# Shaping an antibody against a bacterial ferredoxin

Our target is a bacterial ferredoxin: MQVYKGLNYGGSEWTPKFVASIDPEKCIGCGRCVKVCSQGVLGFGYLDDGEEDRMRASIANKDKCIGCRACGMTCVKKAYSFEPKAV

Our starting binder is an antibody Fv: VH: EVQLVQSGPEVKKPGASIKVSCRASGYTSTSYIITWVRQAPGQGLEWMGWINSNGGYTNSAQKFQGRVTMTTDTSTSTAYMEVRSLRSDDTAVYYCARQGKKTPEGRGQMYWGQGTLVTVSS VL: DIVMTQSPLSLPVTLGQPASISCRSSRGLRPLYGSTQLNWFQQRPGQSPRRLIHNVSNRASGVPDRFSGSGSRTDFTLKISRVEAEDVGVYYCMQSLFLPFTFGQGTKVEIK

Predicted complex (target, then binder):
Amino acid sequence: MQVYKGLNYGGSEWTPKFVASIDPEKCIGCGRCVKVCSQGVLGFGYLDDGEEDRMRASIANKDKCIGCRACGMTCVKKAYSFEPKAV
Amino acid sequence: EVQLVQSGPEVKKPGASIKVSCRASGYTSTSYIITWVRQAPGQGLEWMGWINSNGGYTNSAQKFQGRVTMTTDTSTSTAYMEVRSLRSDDTAVYYCARQGKKTPEGRGQMYWGQGTLVTVSS
Amino acid sequence: DIVMTQSPLSLPVTLGQPASISCRSSRGLRPLYGSTQLNWFQQRPGQSPRRLIHNVSNRASGVPDRFSGSGSRTDFTLKISRVEAEDVGVYYCMQSLFLPFTFGQGTKVEIK
């Protein structure tokens, strides 16, 4: 399966890894990922809509994801998974 | 019965600070979000920020960053919101709010405190 | 910041008749993998707000079924199928998807 590839500034290939999921059991709702994402991909939600629980990060607009993984790198609970984009 | 009770009204001079308390009862969970909202006289609602009791993480609107401190004390089920360097345009009713319980009567609810009037005048 | 724009800002209504309040967001509120965090609140005169609707269309417990919410992306609507005297107050939409969370300006509903 071929996957989308980018070039860095020096012309070397790299494989962008796009946000795939956020584990709600690991996420603590800190919001670091929402603040670090420059593309507006992430937002917030409660588990089970209106249930008393922790607020969680959610993937609000996946089509804006550029595959930089900043959200995963800032996540202290390692709640993120990423995947390449098939072409 | 869920209830959020806030501290009483206060009058402050410009430059002072205010710390509003919000005590929740009727909950059993110590992991929760407290949201703070204010309403200037005759105006609409303005979101200020929220605090997650788990870890003390906060998020606030840009205009309040640097002058607002939010804290929680889970042993007393109380949240606090402090506004420093008060100005006359900080005169408002300040509300706390918390998501309803996982019960039929709490589903989808958001419970609000009674509000705390803070008047800032010279 | 996402601007939430309500229309109308003042809504005089006749008892027993329907009422409709529009809320438009300056940015789409369509989460791909989560709920749309679009809420409606009611504030009766002299009272704290209460939530009527969450996630666009889900009534909070105890909210009468004459209240309904609909919409998607940028356009949302709160409807009251038959207005009662107790429905007097100010209604706010709020998005809680993107920081900072933002309210609409409010729609004042009053009996004419």

Let's look at the site. Target Phe44, Met55 and Ala60 offer nonpolar surface, which VH Trp50 and the third VL binding loop cover between them. The second VH loop meets target Ile28, Cys30 and Arg32, while the first and third reach an acidic target loop running from Asp48 to Asp53.

Every structure here is predicted, and every verdict on binding is inferred from those structures, with nothing measured. Antibody residues are labelled VH or VL and numbered sequentially along each chain. Each variant is built from, and compared with, the best design so far, which we call the parent sequence.

## 1. VL Leu32→Trp

VL Leu32→Trp is predicted to be damaging. The leucine rests against target Lys62 and shares a backbone hydrogen bond with target Ile59. With tryptophan, the model cannot place the antibody reliably, perhaps because the large ring crowds that close approach.

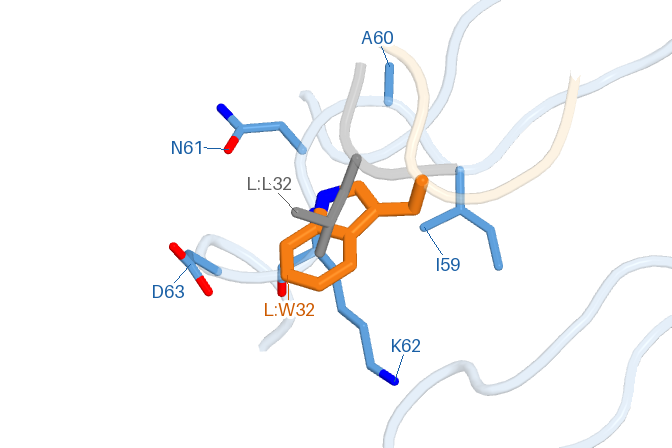
VL Leu32→Trp, with the old side chain in gray, the new one in orange, and target residues Ile59 to Asp63 in blue. These views use one predicted model apiece and draw its polar contacts as dashes; the discussion ignores those that don't recur across predictions.

## 2. VH Tyr27→Leu

VH Tyr27→Leu scores below the parent sequence. In the first VH loop, the tyrosine lies against target Glu52, and without it the complex becomes uncertain. A flat ring with a polar tip may suit this acidic neighbour better than a purely nonpolar branch.

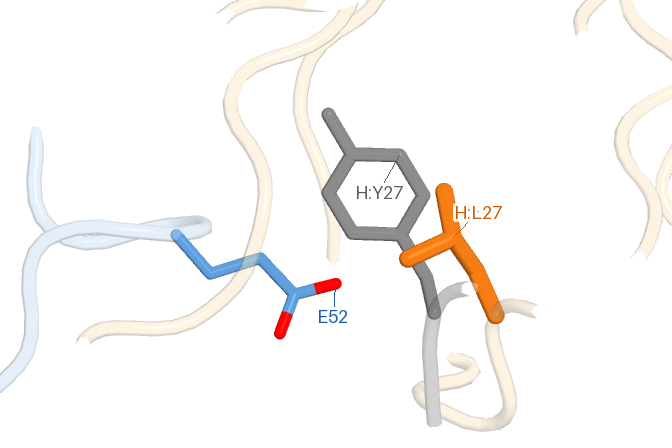
VH Tyr27→Leu beside target Glu52.

## 3. VH Gly100→Ser

With VH Gly100→Ser, the antibody is less likely to bind, by the model. This third-loop glycine only grazes target Gly50, Glu51 and Glu52, yet serine leaves no dependable docking. The loop may need glycine's small size or its backbone freedom.

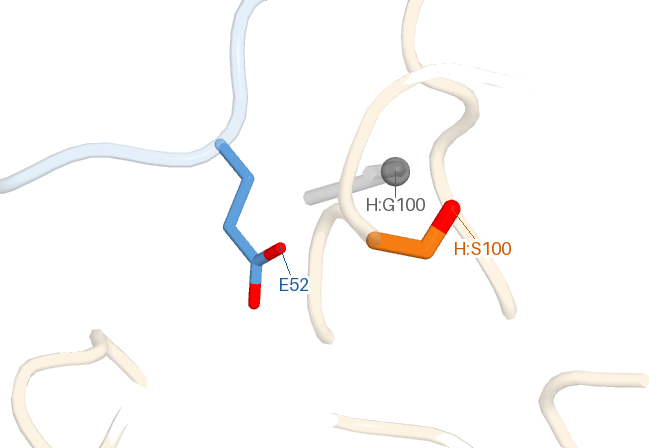
VH Gly100→Ser, laid onto the parent's pose, near target Glu52.

## 4. VH Tyr57→Gly and VL Leu32→Trp

Together, VH Tyr57→Gly and VL Leu32→Trp are predicted to diminish binding. One removes a ring lying on target Cys30 and Arg32, the other adds bulk by target Ile59 and Lys62, and no clear pose emerges. The tryptophan is unfavourable alone, so we cannot tell what the glycine contributes.

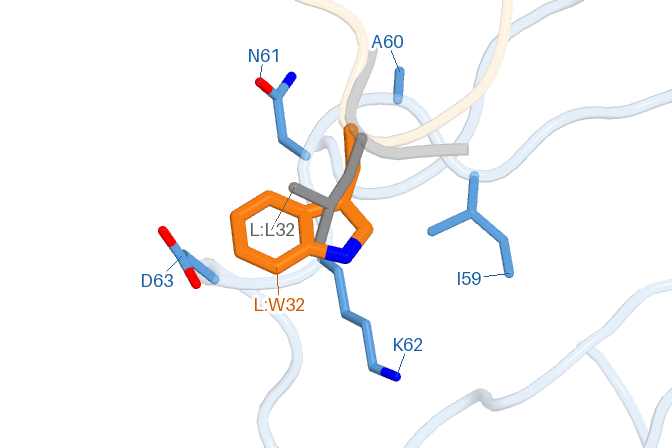
VL Leu32→Trp alongside target Ile59 to Asp63.

## 5. VL Pro31→Glu

VL Pro31→Glu is predicted to be advantageous. Proline, in the first VL loop, touches target Ala60, whereas glutamate lies against target Ser58 and hydrogen-bonds to it. A carboxylate is a natural partner for a hydroxyl, which may explain the gain.

Farther away, VH Thr28 gains a hydrogen bond to target Glu51, and VH Asn59 one to the backbone of target Cys30, while VL Tyr33 and Gln37 lose some packing. We carry VL Glu31 forward.

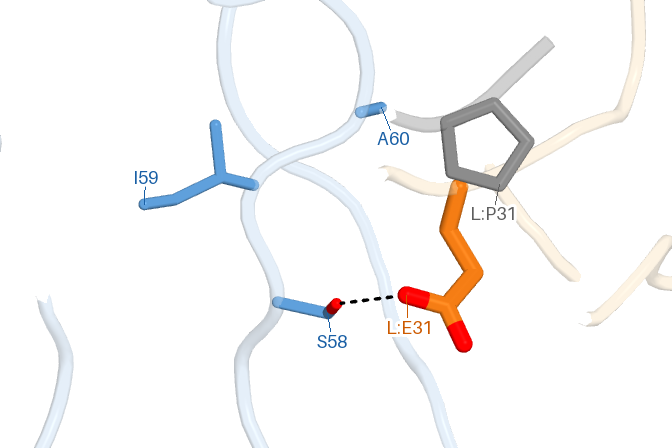
VL Pro31→Glu with target Ser58, Ile59 and Ala60.

## 6. VH Lys102→Ser

VH Lys102→Ser scores far below the parent sequence. The lysine reaches into the target's acidic loop, forming salt bridges with Asp48 and Asp53 and hydrogen bonds to the backbone of Asp49, Gly50 and Glu51. Serine has neither the reach nor the charge, a likely reason why the model finds no convincing complex.

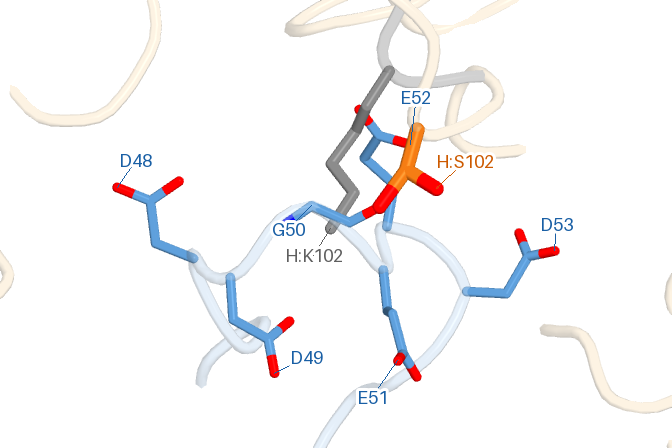
VH Lys102→Ser at the target loop from Asp48 to Asp53.

## 7. VH Lys102→Thr and VL Leu97→Pro

Combining VH Lys102→Thr with VL Leu97→Pro is predicted to be severely damaging, and the pose is unresolved. Threonine removes the charge facing the acidic loop. VL Leu97 touches target Gly43 and Ala60 and shares a backbone hydrogen bond with target Phe44, a pairing that proline could distort. Either mutation, or both, could be responsible.

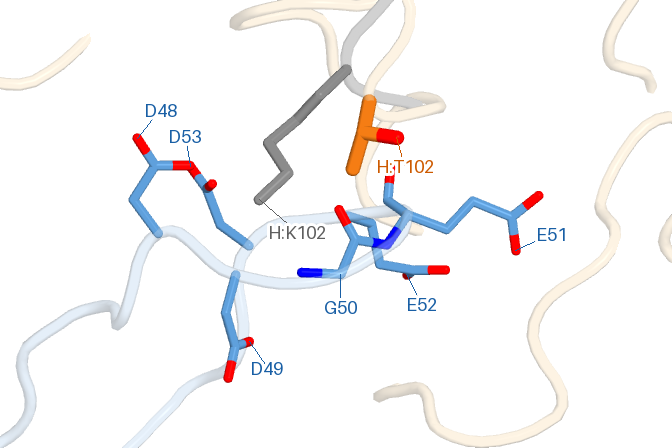
VH Lys102→Thr, overlaid on the parent's pose, with target Asp48 to Asp53.

## 8. VL Tyr33→Ile

The model expects VL Tyr33→Ile to diminish binding. Tyrosine only brushes target Ser21, Ile22 and Ser58, and isoleucine makes no lasting contact. VL Leu32 gains packing on target Lys62, but VH Thr28 and Lys101 lose their hold on target Glu51. The local contacts do not explain that distant loss.

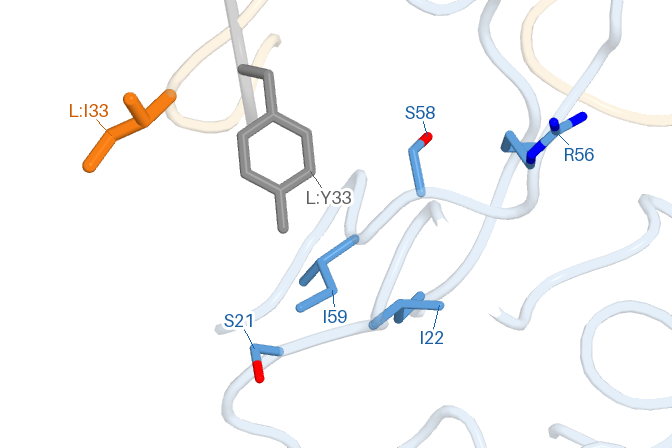
VL Tyr33→Ile near target Ser21, Ile22 and Ser58.

## 9. VH Asn52→Asp and VL Leu97→Gln

The variant carrying VH Asn52→Asp and VL Leu97→Gln is much less likely to bind, by the model. VH Asn52 hydrogen-bonds to the backbone of target Ile28 and Gly29, and aspartate replaces its hydrogen-donating amide with a negative charge. Glutamine puts a polar group beside target Gly43 and Ala60. No trustworthy structure results, and this pair alone cannot separate the two effects.

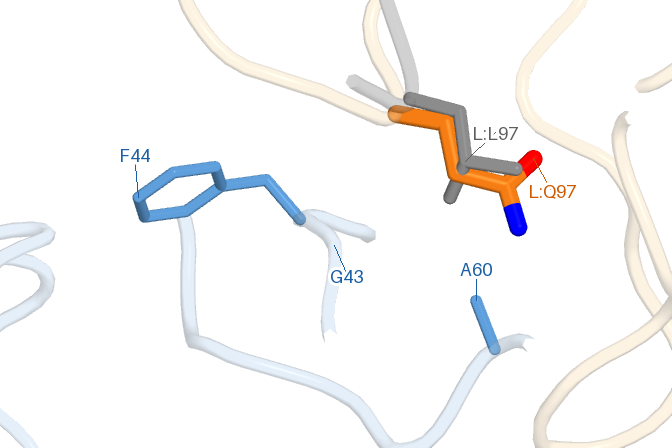
VL Leu97→Gln with target Gly43, Phe44 and Ala60.

## 10. VL Arg27→Leu and VL Leu97→Trp

VL Arg27→Leu plus VL Leu97→Trp scores far below the parent sequence. Removing arginine should ease repulsion from nearby target Lys64, yet the model cannot settle on a complex. Tryptophan may be too large beside the backbone pairing with target Phe44, though neither mutation is tested alone.

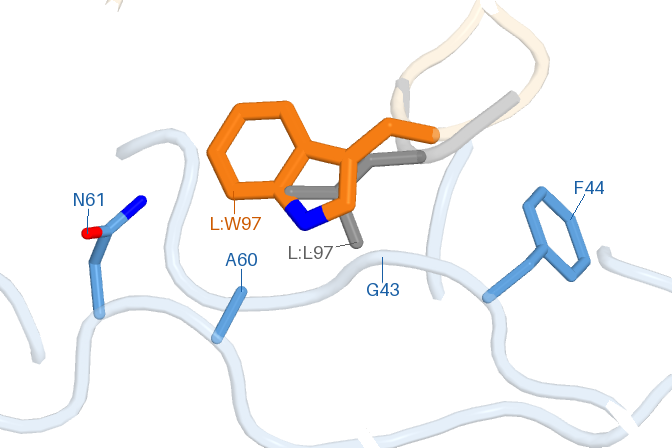
VL Leu97→Trp beside target Gly43, Phe44, Ala60 and Asn61.

## 11. VH Tyr57→Phe and VL Tyr33→Asn

VH Tyr57→Phe with VL Tyr33→Asn is predicted to be tolerated, scoring about level with the parent sequence. Phenylalanine keeps the packing on target Ile28 and Cys30, though not on target Arg32, suggesting that the hydroxyl is dispensable. Asparagine finds no stable partner where VL Tyr33 makes only glancing contact. We keep neither mutation.

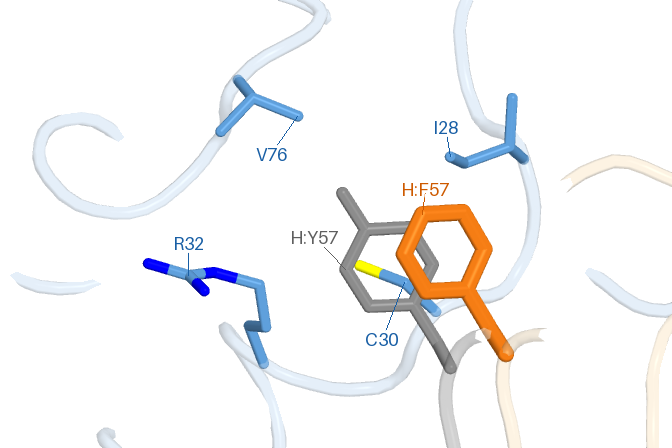
VH Tyr57→Phe among target Ile28, Cys30, Arg32 and Val76.

## 12. VH Asn59→His and VL Leu99→Tyr

VH Asn59→His and VL Leu99→Tyr together are predicted to diminish binding sharply. The asparagine hydrogen-bonds to target Lys35 and the backbone of target Cys30, while the leucine nestles against target Val34 and Phe44. Both replacements are larger, so crowding may explain why the docking becomes unreliable, but we cannot single out either one.

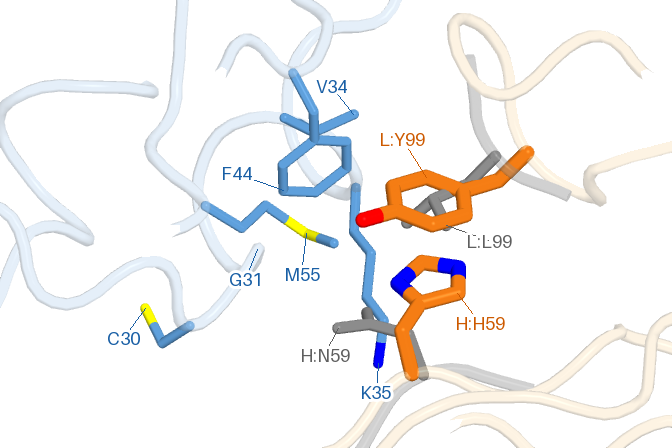
VL Leu99→Tyr and VH Asn59→His, laid onto the parent's pose, with target Cys30, Val34, Lys35 and Phe44.

## 13. VH Tyr57→Val

VH Tyr57→Val makes the antibody less likely to bind, by the model. Valine still touches target Cys30 but no longer reaches target Ile28 or Arg32, and VH Lys101 and Lys102 each lose a contact with the acidic loop. Set beside the phenylalanine result, this suggests that the breadth of an aromatic ring matters here.

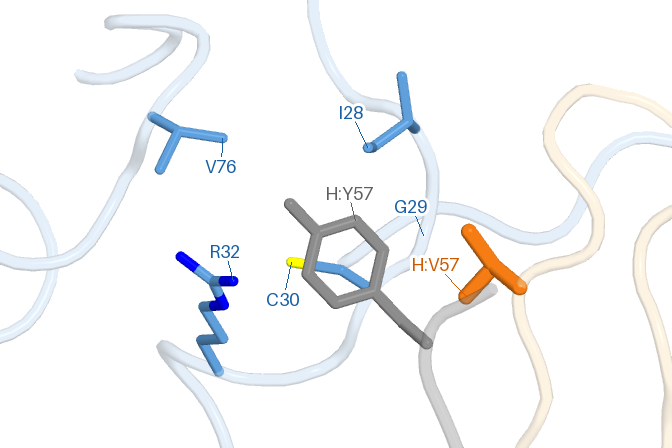
VH Tyr57→Val near target Ile28, Cys30 and Arg32.

## 14. VL Leu97→Gln

On its own, VL Leu97→Gln is predicted to boost binding. Glutamine keeps the backbone hydrogen bond with target Phe44 and gives up leucine's packing on target Gly43 and Ala60. The first VL loop changes partners: VL Arg30 gains target Ala60 and Asn61, VL Leu32 trades target Ile59 for Ser58, and VL Glu31 loses its hydrogen bond to target Ser58. The benefit may lie in that rearrangement.

VL Gln97 joins the parent sequence. We can now infer that VH Asn52→Asp drives the loss in variant 9, at least alongside this glutamine.

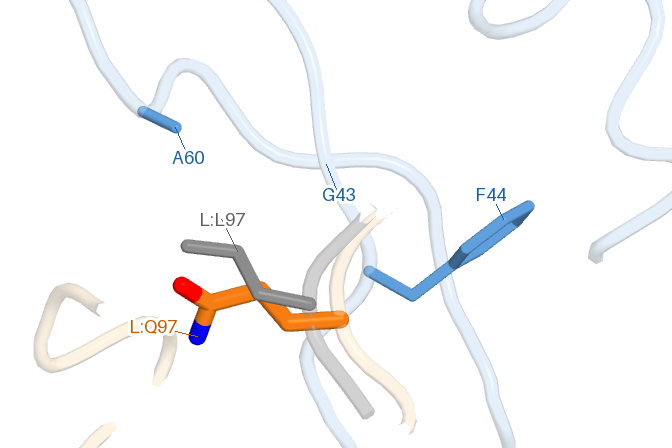
VL Leu97→Gln next to target Gly43, Phe44 and Ala60.

## 15. VH Tyr32→Arg and VL Arg30→Pro

The pair VH Tyr32→Arg and VL Arg30→Pro scores above the parent sequence. Where tyrosine merely skims target Glu52, arginine lies against target Asp53 and hydrogen-bonds to it through the antibody's backbone. Its charge plausibly suits the acidic loop, although no salt bridge appears. Proline keeps the contact with target Ala60, loses the bond to target Asn61, and may stiffen its loop.

VH Ser31, Ile33 and Gln99 also gain contacts with the acidic loop, while others go, including the bond from VH Asn52 to target Ile28. We carry both mutations forward without knowing how the credit divides.

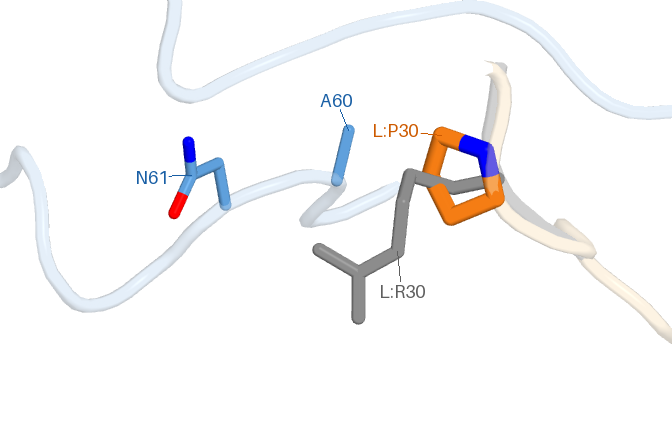
VL Arg30→Pro with target Ala60 and Asn61.

## 16. VH Ser31→Gly and VH Thr35→Val

VH Ser31→Gly with VH Thr35→Val is predicted to be damaging. Serine hydrogen-bonds to target Glu52 and Asp53, threonine hardly reaches that glutamate, and neither replacement holds a contact. VH Arg32, Ile33 and Gln99 lose interactions with the same loop. The missing serine hydroxyl is the likelier cause, though it is not isolated here.

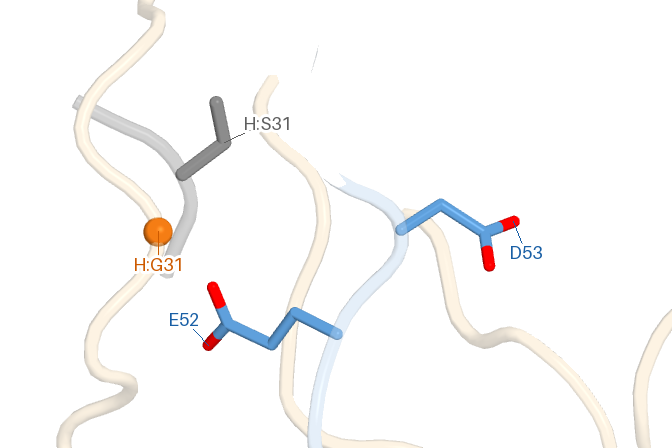
VH Ser31→Gly facing target Glu52 and Asp53.

## 17. VL Phe101→Leu

VL Phe101→Leu scores below the parent sequence. Phenylalanine, in the third VL loop, meets target Phe44, which the smaller leucine apparently cannot reach consistently. Hydrogen bonds from VH Ser31 to target Asp53 and from VL Arg27 to target Gly40 also disappear, so the aromatic contact may help position both chains.

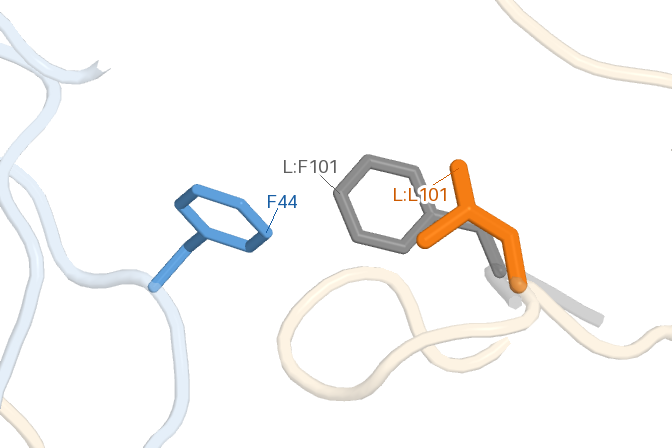
VL Phe101→Leu beside target Phe44.

## What this target wants

The best design is variant 15, which carries VH Tyr32→Arg and VL Arg30→Pro, Pro31→Glu and Leu97→Gln. It scores far above the starting antibody, and its interface is predicted with confidence.

Here is its sequence: VH: EVQLVQSGPEVKKPGASIKVSCRASGYTSTSRIITWVRQAPGQGLEWMGWINSNGGYTNSAQKFQGRVTMTTDTSTSTAYMEVRSLRSDDTAVYYCARQGKKTPEGRGQMYWGQGTLVTVSS VL: DIVMTQSPLSLPVTLGQPASISCRSSRGLPELYGSTQLNWFQQRPGQSPRRLIHNVSNRASGVPDRFSGSGSRTDFTLKISRVEAEDVGVYYCMQSQFLPFTFGQGTKVEIK

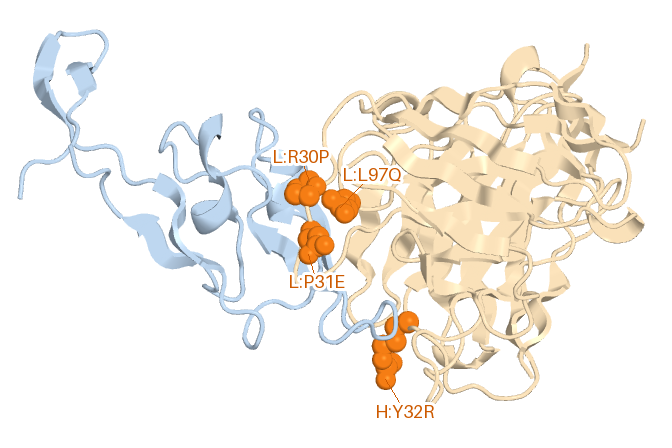
The whole final complex, with the target in pale blue, the antibody in pale orange, and side chains that differ from the start as orange spheres.

At the target's acidic loop, the predictions favor positive charge and hydrogen-bond donors. VH Lys102 has the clearest support, joined in the final structure by VH Ser31, Arg32, Gln99 and Arg107.

Around target Phe44, they favor nonpolar packing from VH Trp50 and VL Leu99 and Phe101, along with a backbone hydrogen bond from VL position 97, where glutamine is preferred to leucine. Nearby, VL Pro30, Leu32 and Phe98 cover target Ala60, and VL Tyr33 ends up broadly packed against the target's strands. Over target Ile28 and Cys30, they favor an aromatic ring at VH position 57.

What should we avoid? The predictions argue against removing the charge at VH position 102, adding an acid at VH position 52, enlarging VH Gly100, or putting tryptophan at VL position 32. They also disfavor trading interface rings for smaller aliphatic side chains, which scores lower wherever it is tried.